The binder covered a surface of AP-1 complex subunit sigma-1A (isoform 2) where a helical stretch meets neighboring loops and strands. All structures and binding outcomes were computed from models of the complex, and none was measured.

Target sequence: MMRFMLLFSRQGKLRLQKWYLATSDKERKKMVRELMQVVLARKPKMCSFLEWRDLKVVYKRYASLYFCCAIEGQDNELITLELIHRYVELLDKYFGSVCELDIIFNFEKAYFILDEFLMGGDVQDTSTFPFSH

Starting sequence of the three-helix, 74-residue minibinder: QRYSESFRRAMDALAERLKPIHPEIVARGLIPPGRTPEEIIAEAADDMVEVLRDLRPGISDEEILRFFLEKAAR

This is the structural model for those sequences.
């Protein structure tokens, strides 16, 4: 099961958060702060996968934005990375050379695109991606 | 980076575009309260200039300006 999706700037400014497991606002803020610090401290050539708490984290930088997804141990990291790539493609098609400003100005559309993409594909369970039928 | 008049006008246009939605983006936690639209745009633009220079070493100031003019246009 996917636990959450984050978009944040290179300076650690949260731009989008989507939570799929009930989590208090206080715990969300703590987790976001910790995870951004871990991801932003990584050197540019380190791999897109890391272990954090009891989760696997998949991230990728695209232009001014980090895309960061937390998944459970049974979930597939490679499928998750492809999901991030697909979401970037959708944003890029809609906004043209997507950047942080596009998300700030059009946050409602960015959330809508994410929801339609994930809900339409049933991607919250990345251990077996069911779209192949 | 030294700002030209064209660059300043692009930043002002982006700040004006942000003003109507500013209360909602604060409420959603996308920016801290107490930041003006002008401050938000300036900070995001400075970051994006760094990114463009990292991605394309030797990018000209004119190419950077064109990027922001495109984002300022609707």

Every substitution was made in the binder. Each design was built on, and compared with, the parent sequence, meaning the best one up to that point.

## Design 1: L30V+K71D

Binder loop residue L30 lay against target R15 and F107, with a backbone hydrogen bond to R15. K71, in helix 3, formed a salt bridge with target D102, touched C99 and hydrogen-bonded to the G96 and S97 backbone. The variant's predicted grip loosened, and no reliable complex emerged. Aspartate facing D102 may have turned attraction into repulsion, although L30V could also have contributed.

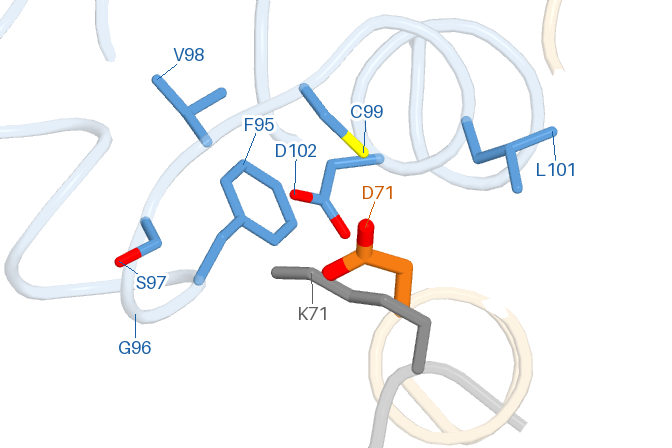
K71D near target G96, S97 and D102, with the old side chain gray, the new one orange and target residues blue. Dashes in these pictures mark polar contacts in a single prediction; the text goes by what most predictions agree on, which may be fewer bonds.

## Design 2: L18F+G29Y

L18, in helix 1, rested on target F105, while loop residue G29 grazed target L14. Together the substitutions were predicted to weaken binding. The binder's placement was uncertain, but either ring could have caused crowding, and the loop may have needed glycine's flexibility.

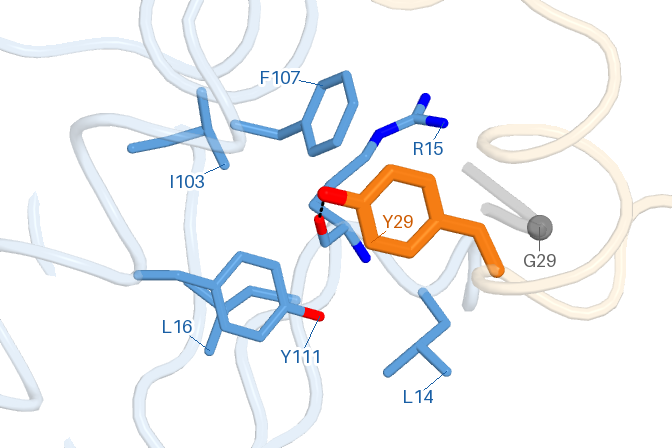
G29Y beside target L14, R15 and F107.

## Design 3: E24R

E24, in helix 1, touched target F107 and sat near the like-charged E108. Once E24R was introduced, the modeled interaction strengthened greatly, and this design became the parent sequence. Arginine kept the F107 contact and formed a salt bridge with E108, so replacing repulsion with attraction was the likely cause. Binder L18, I21 and R28 gained contacts with target I104, F107 and Y111, respectively, although L30 and K71 lost their backbone hydrogen bonds.

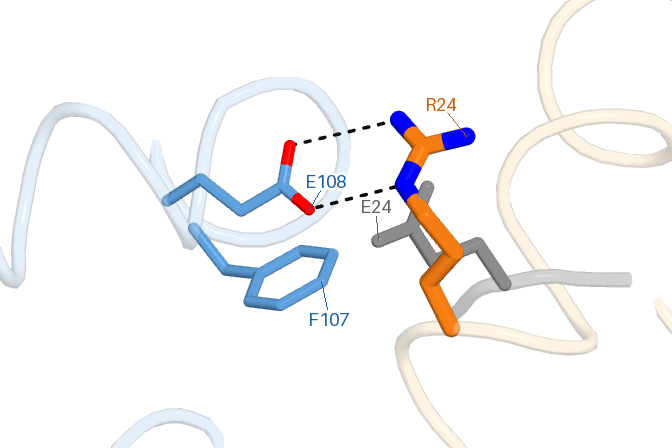
E24R with target F107 and E108.

## Design 4: I25N

I25, in helix 1, lay against target F107. The variant showed a large loss in predicted affinity. Asparagine only brushed target I104, and binder R24 lost its packing against F107 and E108 as R28 paired with E108. In this setting, the polar side chain apparently gave up a hydrophobic contact without finding a hydrogen bond in return.

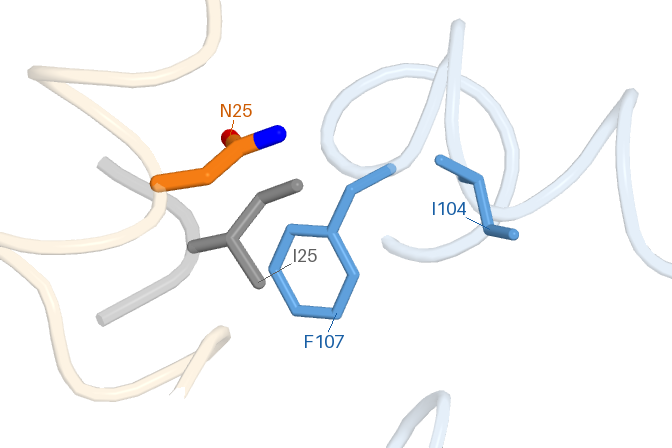
I25N with target I104 and F107.

## Design 5: E43H

E43, in helix 2, made marginal contact with target Q11 and K13. With E43H, binding was expected to fall far below that of the parent sequence. Histidine was equally peripheral. Losing a negative charge near K13 may have mattered, but the contacts did not explain so large a drop.

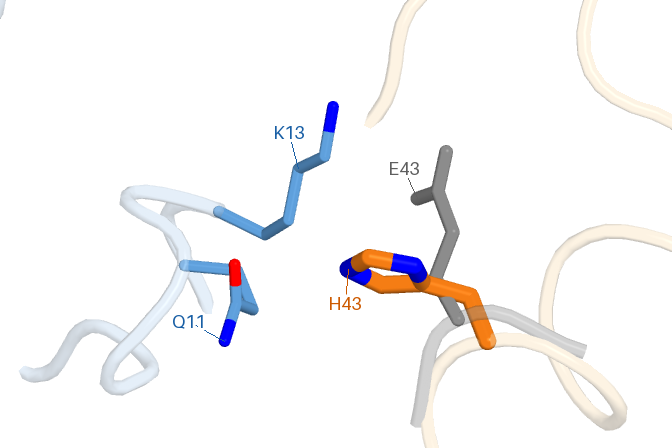
E43H with target Q11 and K13.

## Design 6: R28A+M48Q+D54E

R28, in helix 1, touched target F107 and Y111. In helix 2, M48 lay against target C99 and L101, and D54 scarcely reached R10. The predicted grip tightened, and all three substitutions were carried forward. A28 still touched F107, Q48 hydrogen-bonded to target S64, and the longer E54 formed a salt bridge with target R61. These polar contacts plausibly helped, but no substitution could be credited alone.

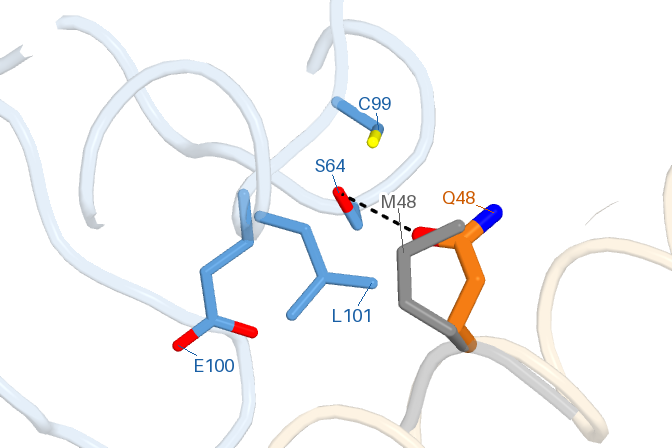
M48Q among target S64, C99 and L101.

## Design 7: R24D+A44D+E54D

Binder R24 and E54 paired with target E108 and R61, and A44, in helix 2, rested on target L101. The combination was predicted to weaken binding severely, leaving no dependable model of the complex. D24 presumably restored the repulsion with E108, D44 put a charge against a hydrophobic side chain, and D54 may have been too short for R61.

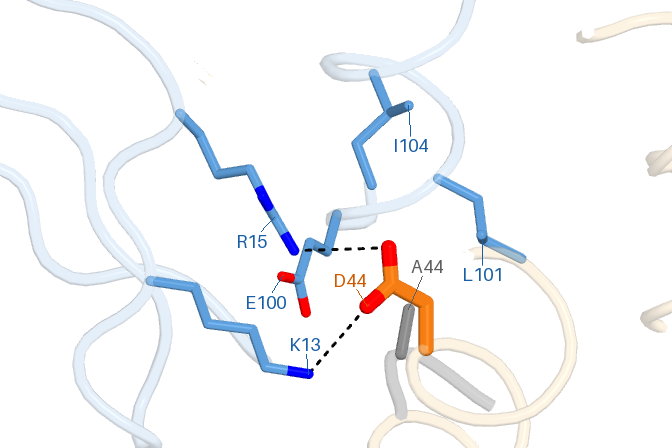
A44D near target E100, L101 and I104.

## Design 8: L14R

Binder L14, in helix 1, was among the residues surrounding target F105. Once L14R was introduced, the computed interaction weakened sharply, and the binder could not be placed with confidence. A long, charged side chain probably fitted poorly in the largely nonpolar cradle around that ring.

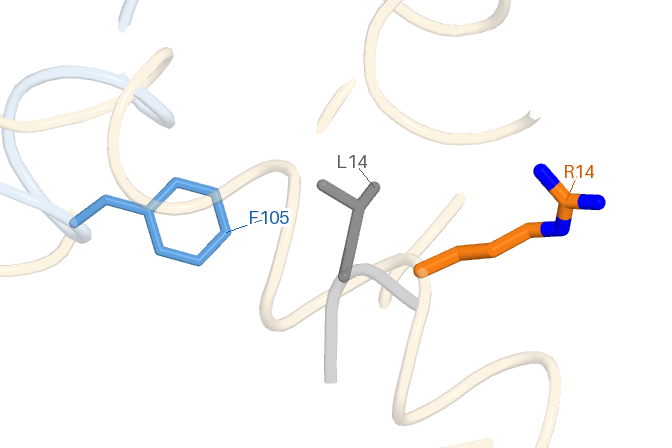
L14R laid onto the parent sequence's pose, beside target F105.

## Design 9: I25N+R74Q

Binder I25 now touched both target I104 and F107, while the C-terminal R74 had no stable target contact. This variant gained predicted affinity and became the parent sequence. N25 hydrogen-bonded to the target backbone at I104 while still touching F107, and Q74 bonded to it at F95. Binder R24 added a hydrogen bond to the F105 backbone, and L30 recovered its bond to R15.

Unlike in design 4, the asparagine found a partner. The earlier replacement of nearby R28 may have allowed this, but the other inherited substitutions and R74Q could also have accounted for the different outcome.

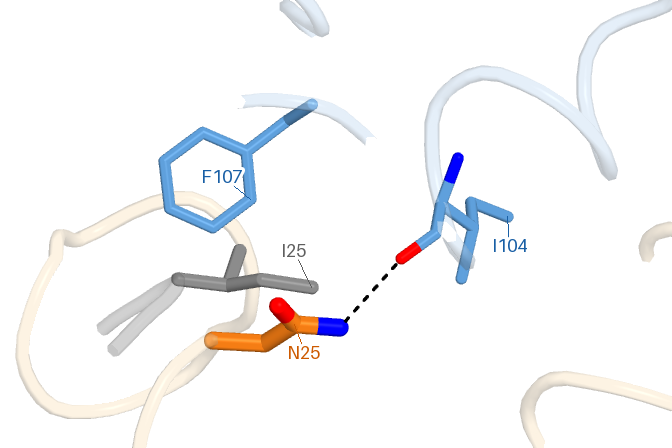
I25N with target I104 and F107.

## Design 10: R17W

R17, in helix 1, lay against target F105. With R17W, binding was expected to decrease relative to the parent sequence. Tryptophan also touched F105, but binder R24 lost its hydrogen bond to that residue's backbone. The rigid ring may have shifted helix 1 without adding a useful contact.

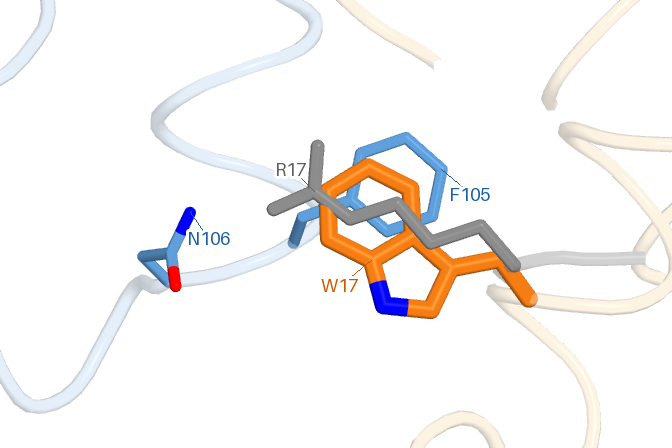
R17W with target F105 and N106.

## Design 11: E50D

E50, in helix 2, formed a salt bridge with target R10. The modeled grip neither tightened nor loosened appreciably, and the parent sequence was retained. The shorter aspartate hardly reached R10. The bridge seemed dispensable, perhaps because binder D47 also paired with that arginine.

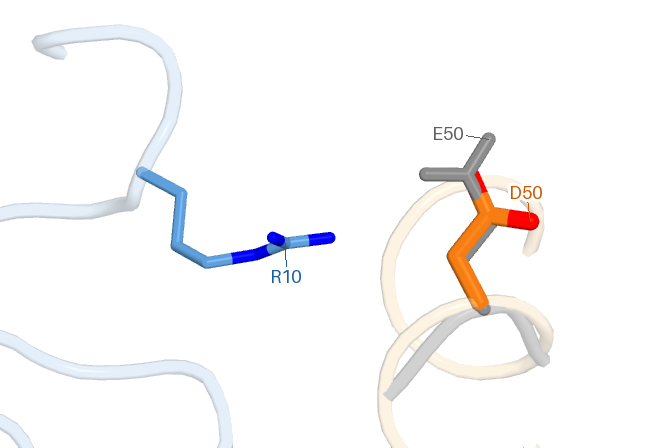
E50D with target R10.

## Design 12: N25V

Binder N25 hydrogen-bonded to the target's I104 backbone and touched F107. N25V was predicted to weaken binding. Valine kept the F107 contact, but its side chain could not form the hydrogen bond, and binder R24 also lost its bond to F105. This suggested that the amide was useful once its surroundings let it reach the backbone.

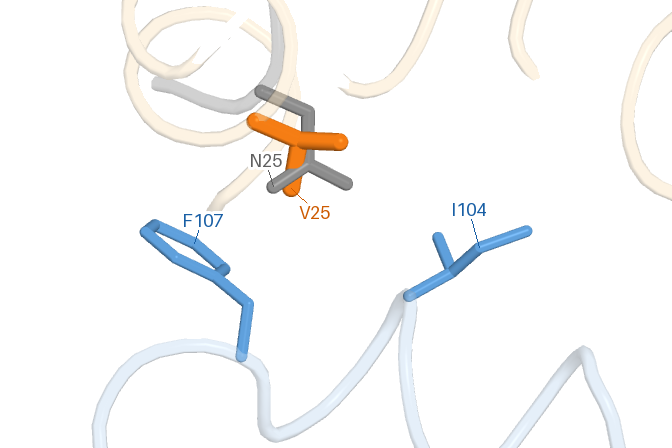
N25V with target I104 and F107.

## Design 13: S6A+L14Y+Q74R

In the binder, S6 of helix 1 had no lasting target contact, L14 rested on target F105, and Q74 bonded to the F95 backbone. Once these substitutions were introduced, the predicted interaction weakened. A6 remained off the interface and Y14 still touched F105, but R74 only grazed F95, and the bond from R24 to F105 disappeared. The lost hydrogen bonds were a plausible cause, though the substitutions' effects could not be separated.

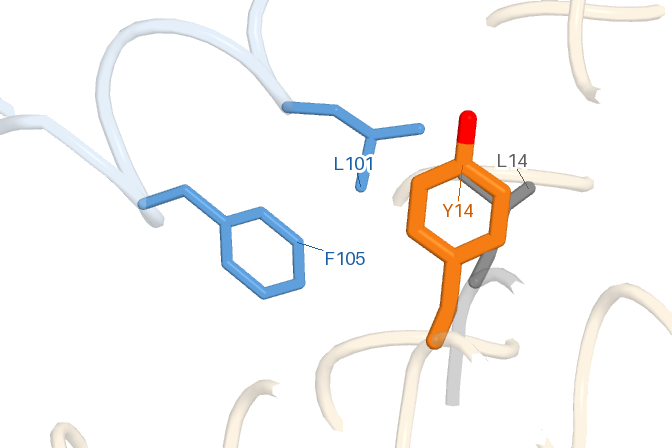
L14Y with target L101 and F105.

## Design 14: N25F+E54Q+K71M

Binder N25 bonded to the target's I104 backbone, E54 paired with R61, and K71 engaged D102 and the G96 and S97 backbone. The variant suffered a large loss in computed affinity. F25 lay against target I104 and F107, M71 settled on L101 and F105, and Q54 barely reached R10 and R61. Nonpolar contact apparently could not make up for the missing hydrogen bonds and salt bridges.

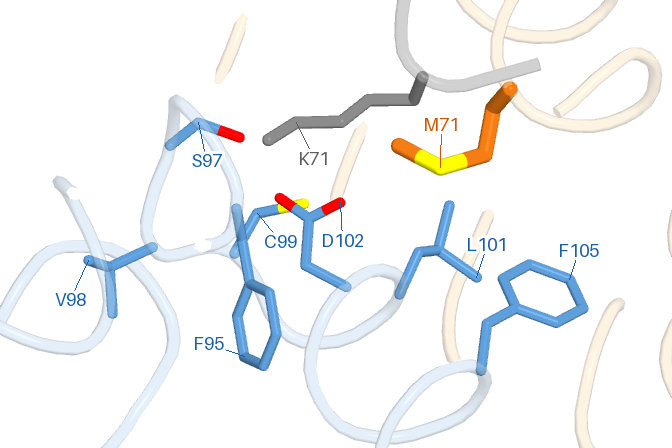
K71M near target S97, L101, D102 and F105.

## Design 15: L14F+I21V+E54N

Binder L14 and I21, both in helix 1, flanked target F105, and E54 paired with target R61. Binding of this variant was expected to drop well below that of the parent sequence. F14 touched target L101 instead of F105, the smaller V21 scarcely met F105, and N54 had no consistent partner. A looser fit around the ring and the lost salt bridge may both have contributed.

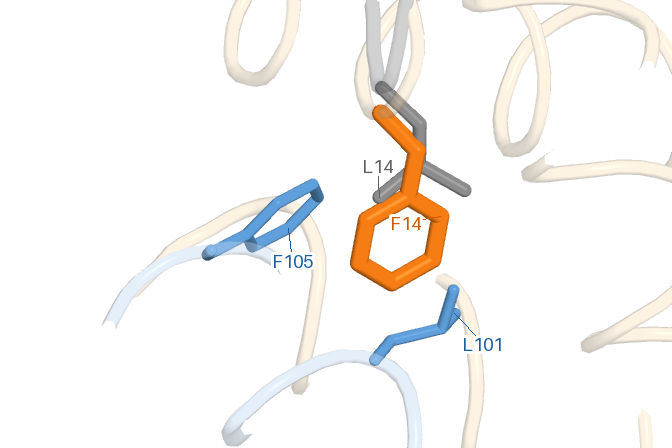
L14F with target L101 and F105.

## Design 16: R17I+I41K

Binder R17 rested on target F105, and I41, in helix 2, lightly touched L101 and F105. The predicted grip loosened greatly, and no trustworthy binding mode was found. Lysine may have been costly beside these hydrophobic residues, although R17I could have shared the blame.

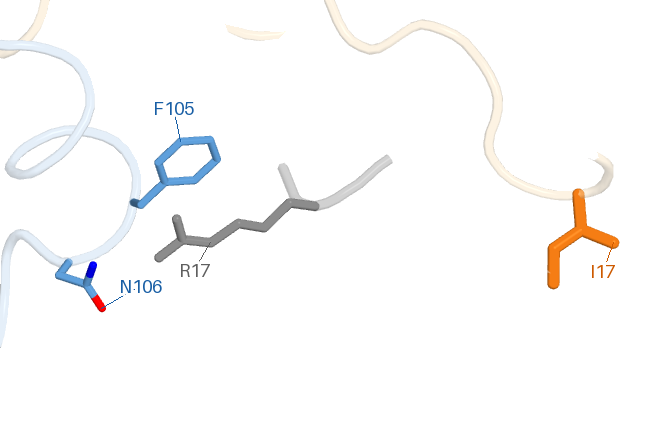
R17I laid onto the parent sequence's pose, beside target F105 and N106.

## Design 17: A44V+E54D+K71W

Binder A44 touched target L101, E54 paired with R61, and K71 bound D102 and the nearby loop backbone. These substitutions were predicted to weaken binding substantially. V44 contacted target E100, L101 and I104, D54 switched its salt bridge to R10, and W71 lay against L101, D102 and F105 without lysine's polar bonds. Binder L30 also left R15, suggesting that the added bulk had displaced the binder.

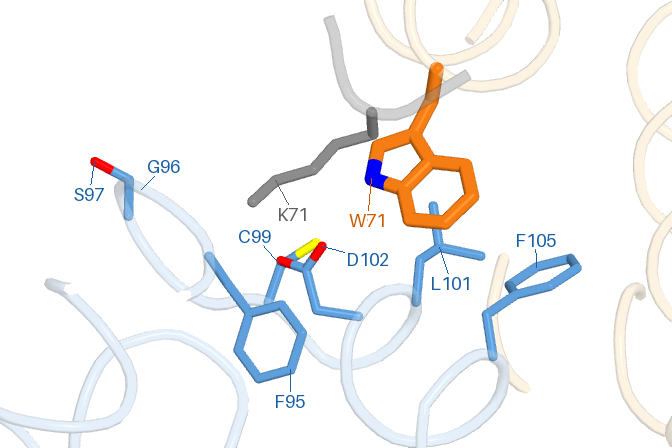
K71W near target G96, S97, D102 and F105.

## Design 18: I40L+Q74Y

I40, in helix 2, touched target I104, and binder Q74 bonded to the F95 backbone. Once both were replaced, the modeled interaction weakened. L40 merely brushed target R15, Y74 found no stable contact, and binder R24 lost its F105 hydrogen bond and its packing against F107 and E108. Either substitution could have unsettled the fit.

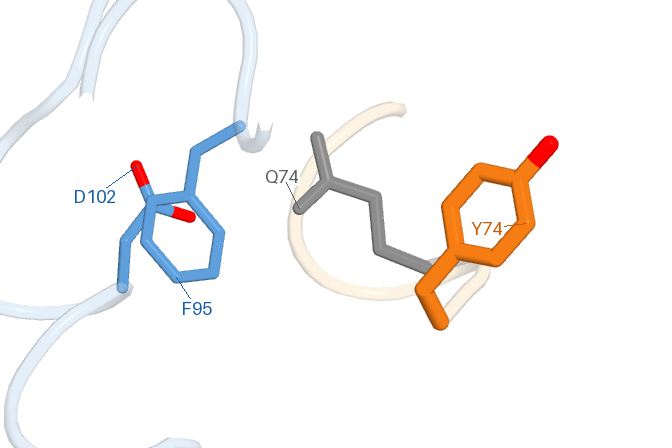
Q74Y with target F95 and D102.

## Design 19: A44M+F68L+K71M

Binder A44 and F68, the latter in helix 3, both touched target L101, while K71 held D102 and the adjacent loop. The variant showed a large loss in predicted affinity. M44 spread across target E100, L101 and I104, L68 fell out of contact, and M71 lay against C99, L101 and F105. As in designs 14 and 17, extra hydrophobic contact seemed a poor exchange for the lysine's bonds, although K71 was never replaced alone.

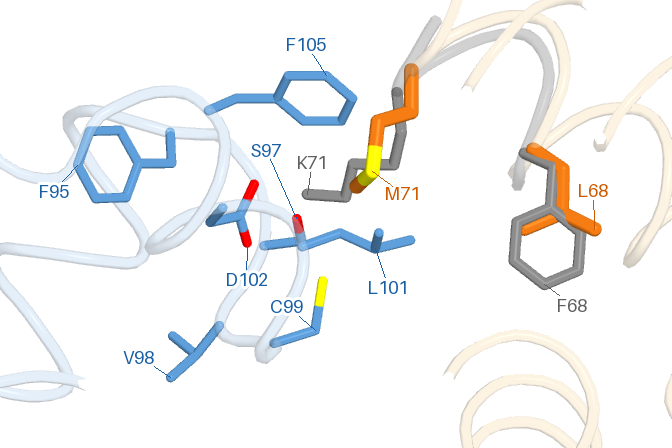
K71M+F68L near target C99, L101, D102 and F105.

## The resulting binder

Design 9 was the best overall. It carried E24R+I25N+R28A+M48Q+D54E+R74Q, had a confidently modeled interface and was predicted to bind far better than the starting sequence.

Final sequence: QRYSESFRRAMDALAERLKPIHPRNVAAGLIPPGRTPEEIIAEAADDQVEVLRELRPGISDEEILRFFLEKAAQ

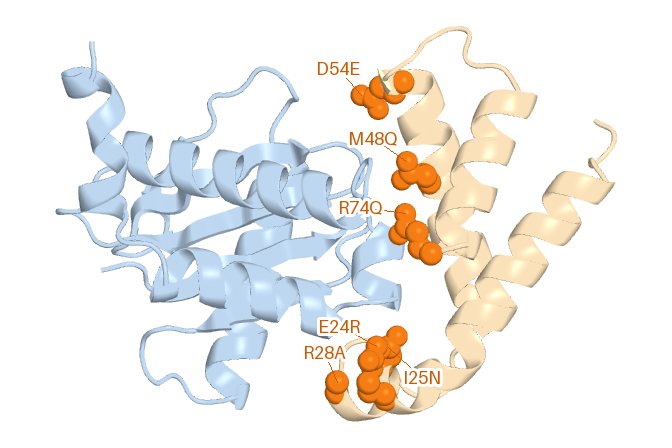
The final complex, with the target pale blue, the binder pale orange and side chains that differ from the start as orange spheres.

The predictions favored a close, mostly nonpolar fit around target L101, I104, F105 and F107. Binder L14, L18, I21 and the long side chain of R17 surrounded F105, I40 met I104, A28 and L30 met F107, and a small A44 and aromatic F68 covered L101. Designs that added charge or bulk at positions 14, 18 or 44, or a charge at 41, all fared worse, though most carried several substitutions.

Around this core, the models favored complementary charges with enough reach: binder R24 for target E108, which had the clearest support, along with K71 for D102, E54 for R61, D47 for R10 and E43 for K13. Shortening E50 was tolerated. Amides suited positions 25, 48 and 74, where they bonded to the target's I104 backbone, S64 and the F95 backbone, although N25 was favorable only alongside other substitutions.

The predictions argued against an acid facing E108 or D102, and against trading these polar bonds for hydrophobic bulk. They also favored preserving the hydrogen bond from binder R24 to the F105 backbone, which was missing from every weaker derivative of design 9 that gave a reliable complex.